# Substitutions in a nanobody modelled against a DUF4177 protein

The target, a DUF4177 domain-containing protein from Acidobacteriota: MQFEYLVCQTQYSRVTFANGEWQGSVPLNAGDSQAALDSCPQVWDYLNQAGRAGWQLITAAHATITNEGQTSQVSYQLFLRRERMSDTSF

The starting nanobody (VHH), 115 residues: QVQLQESGGGLVQPGGSLRLSCAASGSVSSIFGSGWYRQPPGKQREWVATIPSDGKTFYADSVKGRFAISRDNAKNTVYLQMNDLKPEDTAVYYCNAKKIGGSSWGQGTQVTVSS

The predicted pose of the binder on its target:
Amino acid sequence: MQFEYLVCQTQYSRVTFANGEWQGSVPLNAGDSQAALDSCPQVWDYLNQAGRAGWQLITAAHATITNEGQTSQVSYQLFLRRERMSDTSF
Amino acid sequence: QVQLQESGGGLVQPGGSLRLSCAASGSVSSIFGSGWYRQPPGKQREWVATIPSDGKTFYADSVKGRFAISRDNAKNTVYLQMNDLKPEDTAVYYCNAKKIGGSSWGQGTQVTVSS
Repeated sequence: MQFEYLVCQTQYSRVTFANGEWQGSVPLNAGDSQAALDSCPQVWDYLNQAGRAGWQLITAAHATITNEGQTSQVSYQLFLRRERMSDTSF
Repeated sequence: QVQLQESGGGLVQPGGSLRLSCAASGSVSSIFGSGWYRQPPGKQREWVATIPSDGKTFYADSVKGRFAISRDNAKNTVYLQMNDLKPEDTAVYYCNAKKIGGSSWGQGTQVTVSS
């Protein structure tokens, strides 16, 4: 039995990155970082959709983000796993 | 998988209007955001507008006030209303659907604005 993992970063109540990929619908290079953040899915919507695709939340870890000497306490890493599909293709 | 089909492109004079449609099929419940991009001739693809699942809309500065994105959830269709079209809006327009860990893209529809 093999597992695959999805590791998400959050900021406030939003999922910003998953396995290093930006999750917002507004791209990061659009020149408006607040719009980019606001276009990210809410954590509960993300988890519910992930669950429908077979992902199970294992744990969450508090993440500290320091920006010019300030620390955000509303950031988390979310660790999800699911059973890997049969590897019958090459 | 999510399949996207654009329609509504065409030739239009400056100042005219077009409405693009993007119909989604397949695993449409996995979509948490949709948007439009465009690729002008000889240029890189650029972002135009986005409508996340919560319905808040976002626009690139170059189209703000002229374009309006909307969604009909019953039809799984996203629209781009394009008003006051300019020659600079000439491009292939692509629909994008954001999913966990990635995106789905349509095949594109040509919009040509010329006098």

Numbering runs sequentially along each chain, without an antibody scheme. Every structure and binding outcome here was computed, and none was measured.

The site spanned the target's loop around Gln23 to Pro27 and a largely helical surface from Ala35 to Ala50. On the binder, Phe32 and Ile100 lay against the target's Tyr46 and Gln49. Trp47, Thr50 and Phe58 gathered around the target's Val26, while Lys98 and Gly101 hydrogen-bonded to the same loop. Each design was built on the best one so far, called the parent.

## The CDR1 and CDR2 contacts

With Ser29Asp, Lys56Leu, Phe58Arg and Gly101Ser, the complex was predicted to be looser than the parent's. Leu56 gave up the salt bridge to the target's Asp38, although Arg58 formed a replacement while still touching Val26 and Ala35. Ser101 lost glycine's backbone hydrogen bond to the target's Gln23. The new charge pair apparently did not offset the other changes.

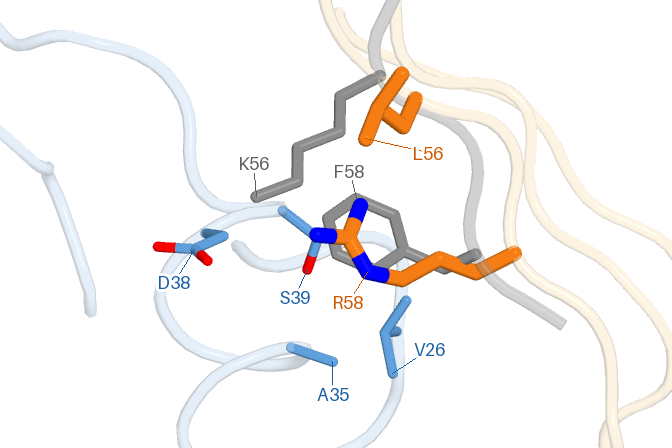
Phe58Arg and Lys56Leu near the target's Val26, Ala35 and Asp38, with old side chains gray, new ones orange and target residues blue. Throughout, dashed lines are the polar contacts of just the one model drawn; the text goes by what most predictions agree on, which may be fewer bonds.

Carrying Ser29Gln and Phe32Gln, the binder was expected to bind worse. Gln32 hydrogen-bonded to the target's Gln49 but left Tyr46, and the binder's Gly101 lost its bond to Gln23. With position 29 hardly in contact, the likelier cost was replacing a ring that covered the target's Pro41 and Tyr46 with a polar amide.

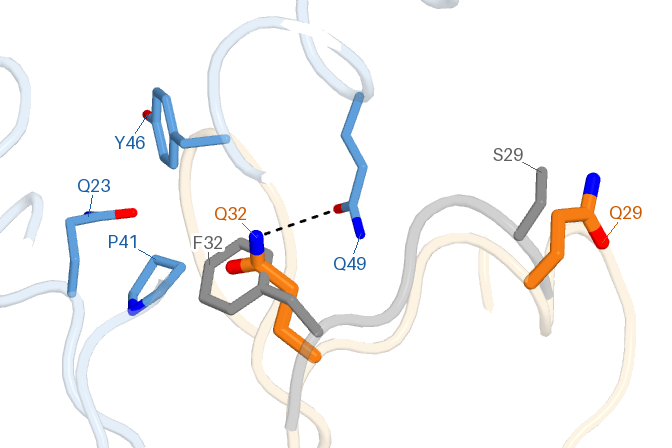
Phe32Gln and Ser29Gln, with the target's Pro41, Tyr46 and Gln49.

For Ser34Asn, Thr50Arg, Pro52Gln and Asp54Gln together, predicted binding went sharply down. The model could not place this binder reliably. Thr50 had sat against the target's Ser25 and Val26, bonded to the Ser25 backbone, so a long arginine may not have fitted, though no substitution was isolated.

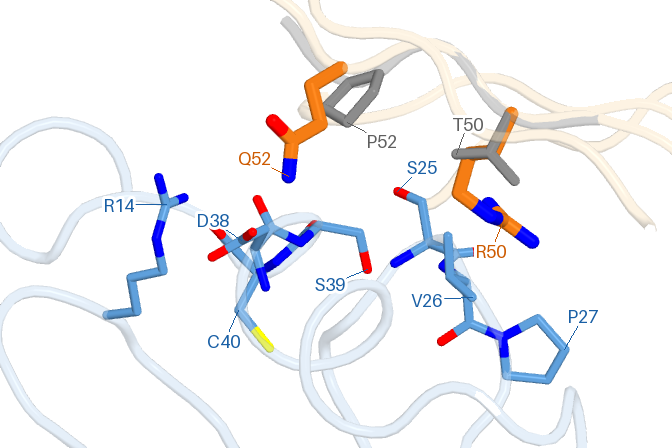
Thr50Arg and Pro52Gln laid onto the parent's pose, near the target's Ser25, Val26 and Ser39.

The binder bearing Phe32Trp and Ser34Asn performed like the parent in the model. Trp32 kept the target's Pro41 and Tyr46, left Gln49, and hydrogen-bonded to the Gln23 backbone, while the binder's Gly101 lost its own bond to that residue. This looked like an even trade. Asn34 made no lasting contact.

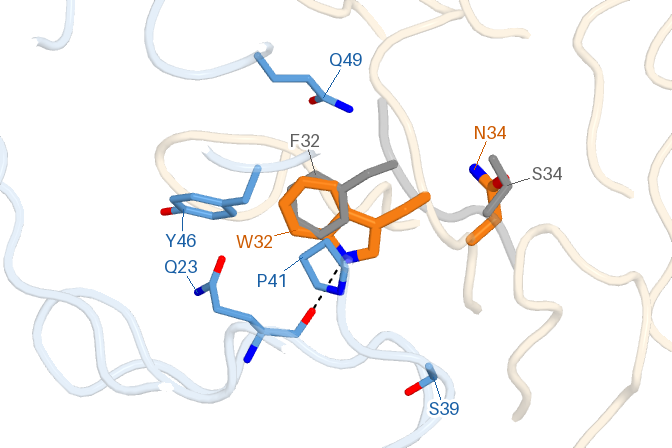
Phe32Trp and Ser34Asn, with the target's Gln23, Pro41, Tyr46 and Gln49.

## CDR3 and the rim of the interface

With Ser30Gly and Gly101Ser, predicted engagement remained steady. Position 30 only grazed the target's Gln49 either way. Ser101 again lacked the bond to the target's Gln23, while the binder's Lys98 gained contact with Gly24 and Ser25, perhaps compensating.

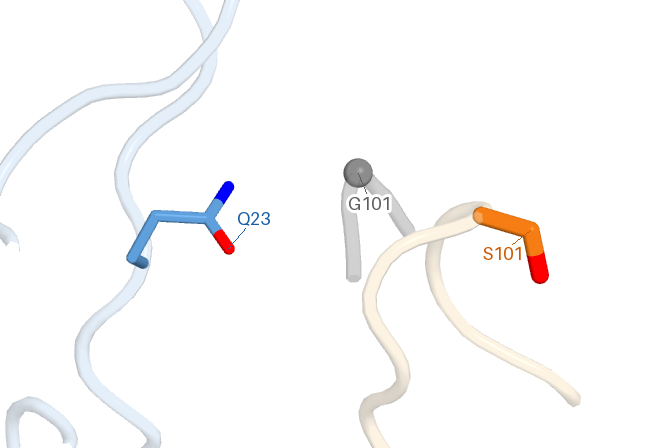
Gly101Ser beside the target's Gln23.

Introduced into the parent, Ser29Phe and Lys99Ile produced a predicted gain in binding. Residue 29, formerly a glancing contact, now hydrogen-bonded through its backbone to the target's Gln49, and the binder's Lys98 settled against Gly24 and Ser25. Ile99, like the lysine, only brushed the target's Gln23. A backbone bond needs no ring, so the benefit may have come through loop positioning. Both substitutions were carried forward.

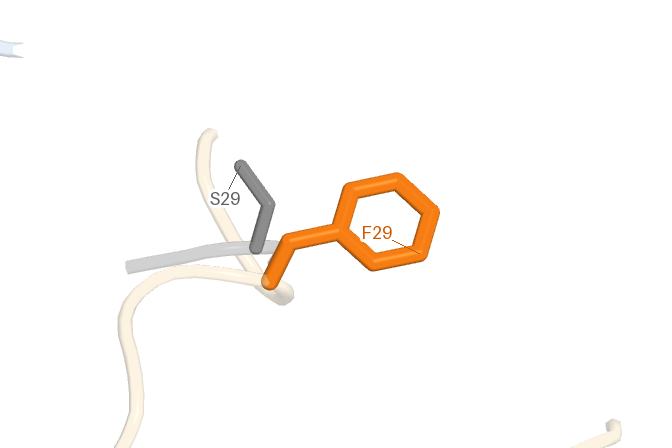
Ser29Phe, with no target residue near enough to be drawn.

The complex with Pro52Leu and Ile100Val was computed to be tighter than the parent's. Leu52 rested on the target's Ser39 as proline had, and Val100 kept isoleucine's partners, Tyr46, Gln49 and Ala50. These unchanged contacts did not explain the gain. This design became the parent.

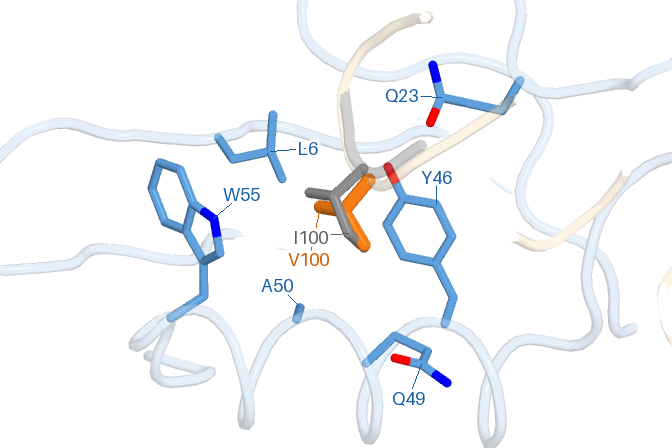
Ile100Val among the target's Tyr46, Gln49, Ala50 and Trp55.

## Positions 32 and 33 in CDR1

Carrying Phe32Pro, Gly33Asp, Leu52Ile and Gly101Thr, the binder was predicted to bind far worse. Pro32 abandoned the target's Pro41, Tyr46 and Gln49, and the binder's Phe29 lost its hydrogen bond. Thr101 touched the target's Leu6 in place of glycine's backbone bonds to Gln23 and Tyr46. Ile52 kept its contact, so disruption of CDR1 and CDR3 was the more plausible cause.

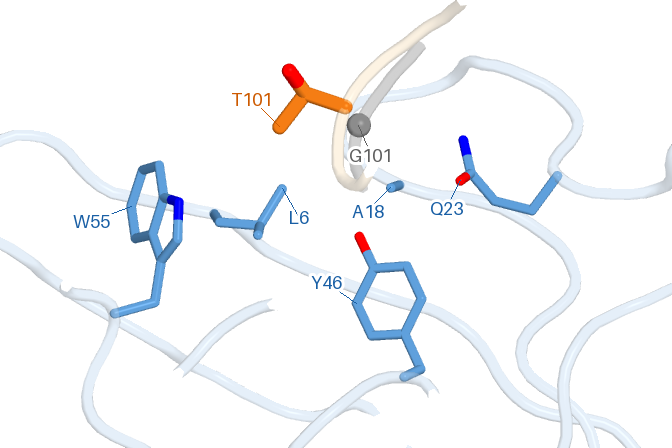
Gly101Thr near the target's Leu6, Gln23 and Tyr46.

Phe32Tyr with Gly33His sent predicted binding steeply downward. Tyr32 kept phenylalanine's partners, and His33 reached the target's Ser25 and bonded to the Gln23 backbone. However, the pose shifted: the binder's Trp47 and Thr50 came off the target's Val26, and Leu52 came off Ser39. A ring in place of glycine may have levered that side away.

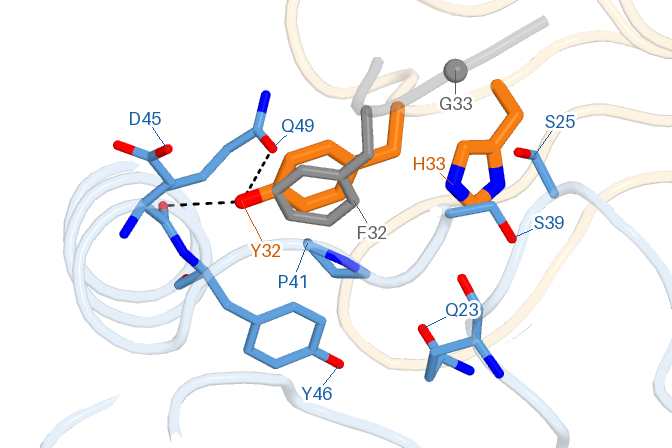
Phe32Tyr and Gly33His, with the target's Gln23, Ser25, Pro41 and Tyr46.

## Along the target's Trp22 to Ser25 loop

The binder bearing Phe29Gln and Lys98Gln matched the parent's predicted performance. Gln29 preserved the backbone bond to the target's Gln49, so that bond did not require phenylalanine. Lys98 had bonded to the target's Trp22 backbone, and Gln98 used the Gly24 backbone instead, suggesting that a neutral polar group could serve.

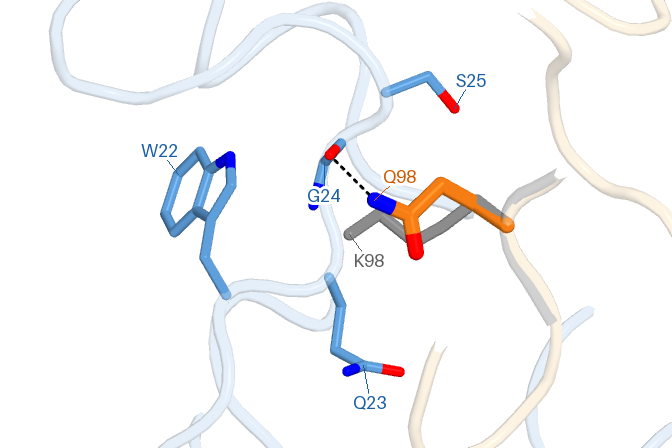
Lys98Gln beside the target's Trp22, Gln23, Gly24 and Ser25.

With Leu52Gln, Phe58Thr, Lys98Asn and Gly102Val, modelled engagement faded. Gln52 still met the target's Ser39, Asn98 bonded to Gly24 and Ser25, and Val102 made no stable contact. Thr58 retained the target's Val26 but no longer reached Ala35, making the loss of the broad ring a reasonable suspect.

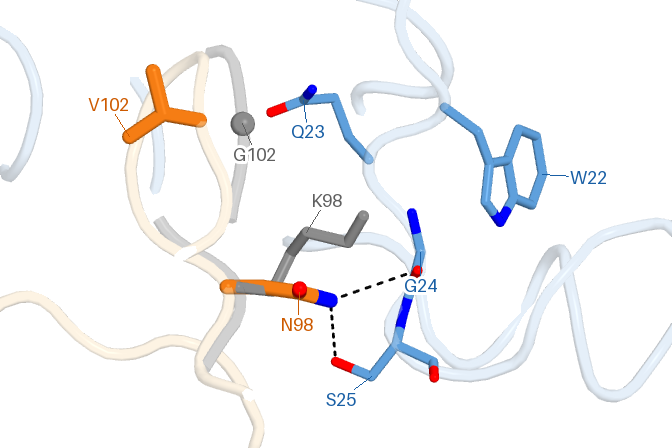
Lys98Asn and Gly102Val, with the target's Trp22 to Ser25.

Introducing Ser30Thr, Phe32Leu, Leu52Ile and Lys98Thr produced no net change in predicted binding. Leu32 covered the target's Pro41, Tyr46 and Gln49, so an aliphatic side chain could apparently stand in for the ring. Thr98 exchanged the bond to the target's Trp22 for one to Ser25, and the binder's Tyr37 gained contact with Pro27. Positions 30 and 52 changed little.

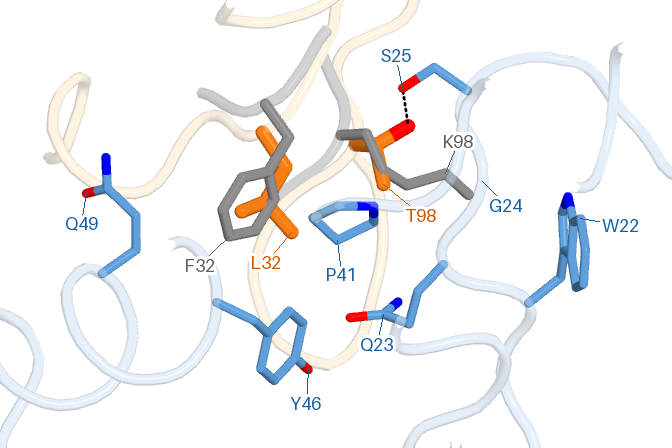
Phe32Leu and Lys98Thr, with the target's Gln23, Ser25, Pro41 and Tyr46.

## CDR2 and the neighbouring loops

The complex with Thr50Asn and Leu52Trp was predicted to be far looser, and no dependable pose emerged. Asparagine removed the branched side chain against the target's Ser25 and Val26, while tryptophan added considerable bulk beside Ser39. Either could have spoiled the fit.

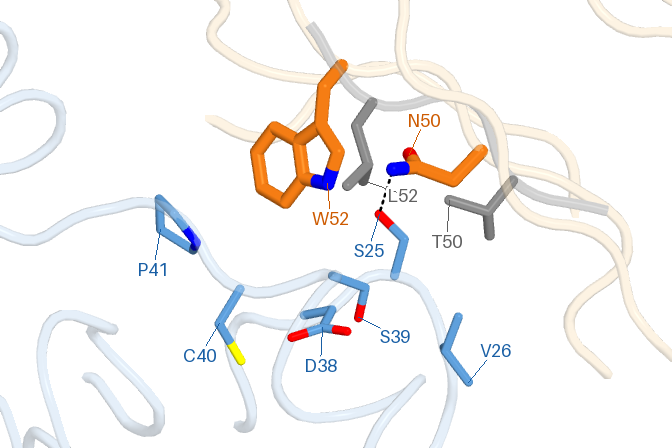
Leu52Trp and Thr50Asn near the target's Ser25, Val26 and Ser39.

Carrying Gly33Pro and Lys56Gln, the binder was expected to bind much worse. Pro33 touched the target's Ser39, but the binder's Phe29 and Gly101 lost their bonds to Gln49 and Gln23, respectively. Lys56 had only grazed the target's Asp38 in this parent, so distortion of CDR1 by proline seemed likelier than a charge effect.

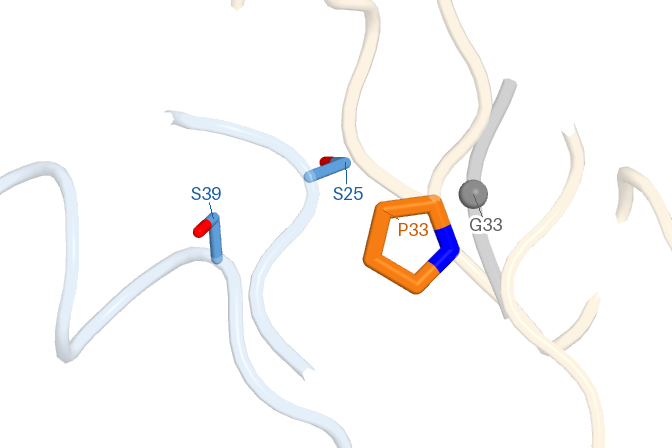
Gly33Pro with the target's Ser25 and Ser39.

For Lys56Asn and Gly102Tyr, predicted binding moved neither way. Neither new side chain held the target, which suggested that the faint Lys56 contact was dispensable. The binder's Gly101 lost its bonds to the target's Gln23 and Tyr46 without evident cost.

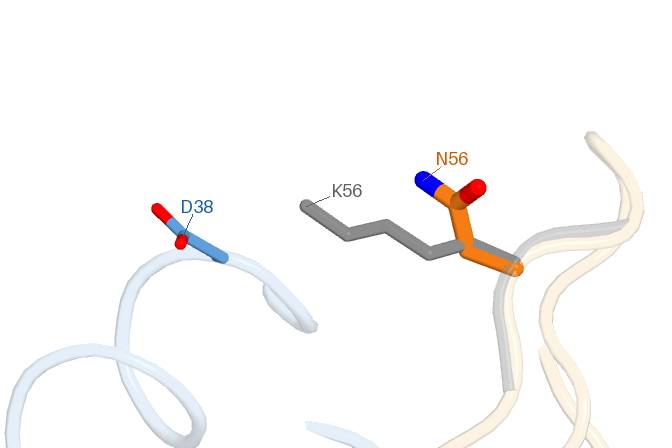
Lys56Asn near the target's Asp38.

The binder bearing Lys98Asn and Ile99Met also performed like the parent in the model. Asn98 bonded to the target's Ser25 instead of Trp22, and Met99 stayed peripheral. The binder's Gly101 again lost both bonds, while Phe58 gained contact with the target's Ser39.

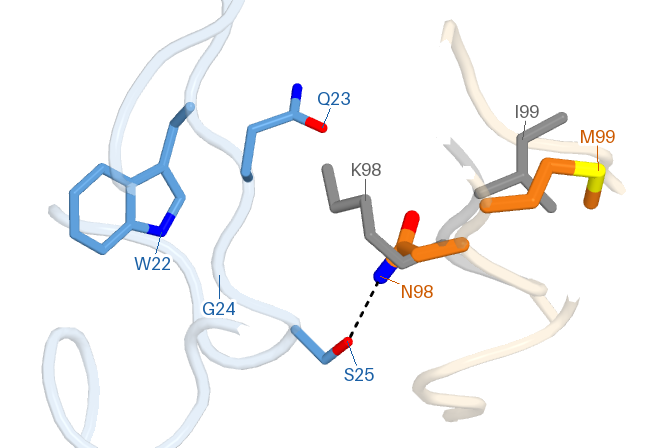
Lys98Asn and Ile99Met, with the target's Trp22 to Ser25.

With Ser34Thr, Thr57Ile, Lys98Thr and Gly102Val, predicted engagement intensified. Thr98 left the target's Trp22 to lie against and hydrogen-bond with Ser25, and the binder's Tyr37 met Pro27. Thr34 and Ile57 made no lasting contact, and Val102 only skimmed the target's Gln23. Lys98Thr had already appeared in a neutral design, so it could not take the credit alone. The other substitutions may have helped shape the loops. All four were carried forward.

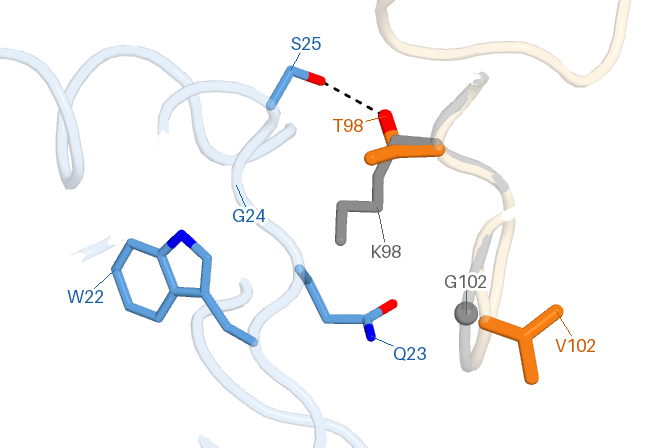
Lys98Thr and Gly102Val beside the target's Gln23, Gly24 and Ser25.

Introduced into this parent, Thr50Val and Phe58Trp left predicted binding about unchanged. Val50, similar in shape to threonine but without the hydroxyl, stayed on the target's Ser25 while losing the hydrogen bond and the Val26 contact. Trp58 kept the target's Val26, Ala35 and Asp38 and added Ser39, possibly balancing those losses.

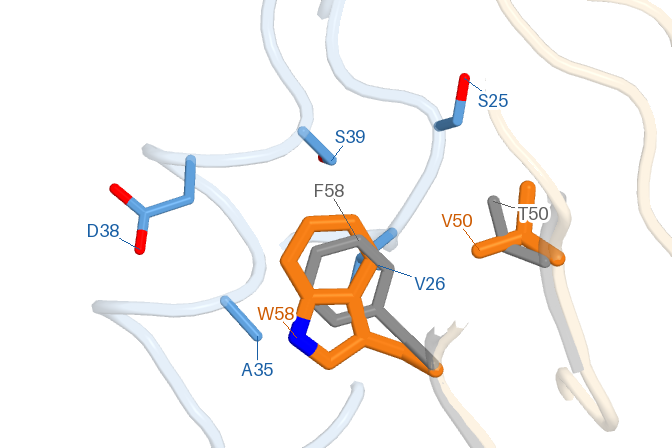
Phe58Trp and Thr50Val, with the target's Ser25, Val26, Ala35 and Ser39.

The complex with Phe32Ala and Thr98Leu was computed to be far looser. Alanine was too short to reach the target's Pro41, Tyr46 and Gln49. Leu98 touched the target's Gln23 and Gly24 but had no polar group for Ser25. The binder's Tyr37 also left Pro27, and Gly101 lost its bond to Tyr46. Either substitution may have contributed.

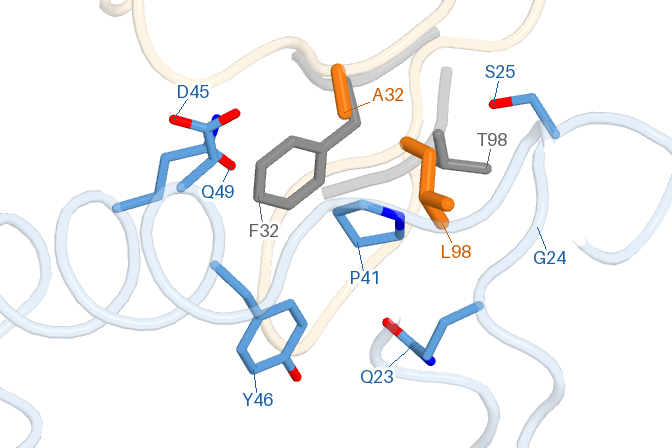
Thr98Leu and Phe32Ala, with the target's Gln23, Ser25, Pro41 and Tyr46.

## What the predictions favor at this site

The best design combined Ser29Phe, Ser34Thr, Pro52Leu, Thr57Ile, Lys98Thr, Lys99Ile, Ile100Val and Gly102Val. Its predicted binding was far better than the starting nanobody's, with a confidently modelled interface.

Its sequence: QVQLQESGGGLVQPGGSLRLSCAASGSVFSIFGTGWYRQPPGKQREWVATILSDGKIFYADSVKGRFAISRDNAKNTVYLQMNDLKPEDTAVYYCNATIVGVSSWGQGTQVTVSS

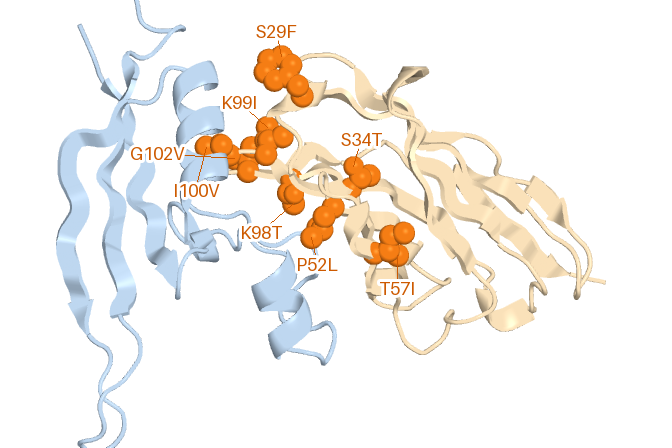
The whole final complex, target pale blue and binder pale orange, with side chains that differ from the start as orange spheres.

The predictions favored hydrophobic cover for two target patches. Around Pro41, Tyr46, Gln49 and Ala50, that meant phenylalanine at binder position 32, with leucine or tryptophan tolerated, and valine at 100. Around the target's Val26, Pro27 and Ala35, it meant the binder's Tyr37, Trp47 and an aromatic at 58, with leucine at 52 against nearby Ser39.

The target's Ser25 suited a small branched residue at binder position 50 and a hydrogen-bonding side chain at 98, both threonine in the best design. The binder's Phe29 and Gly101 added backbone bonds, though neither residue appeared essential. Nor did Lys56, which ended up near the like-charged Arg14 of the target.

Although substitutions were never tested singly, the predictions argued against replacing the binder's Gly33, putting glutamine, proline or alanine at 32, losing the ring at 58, or crowding positions 50 and 52.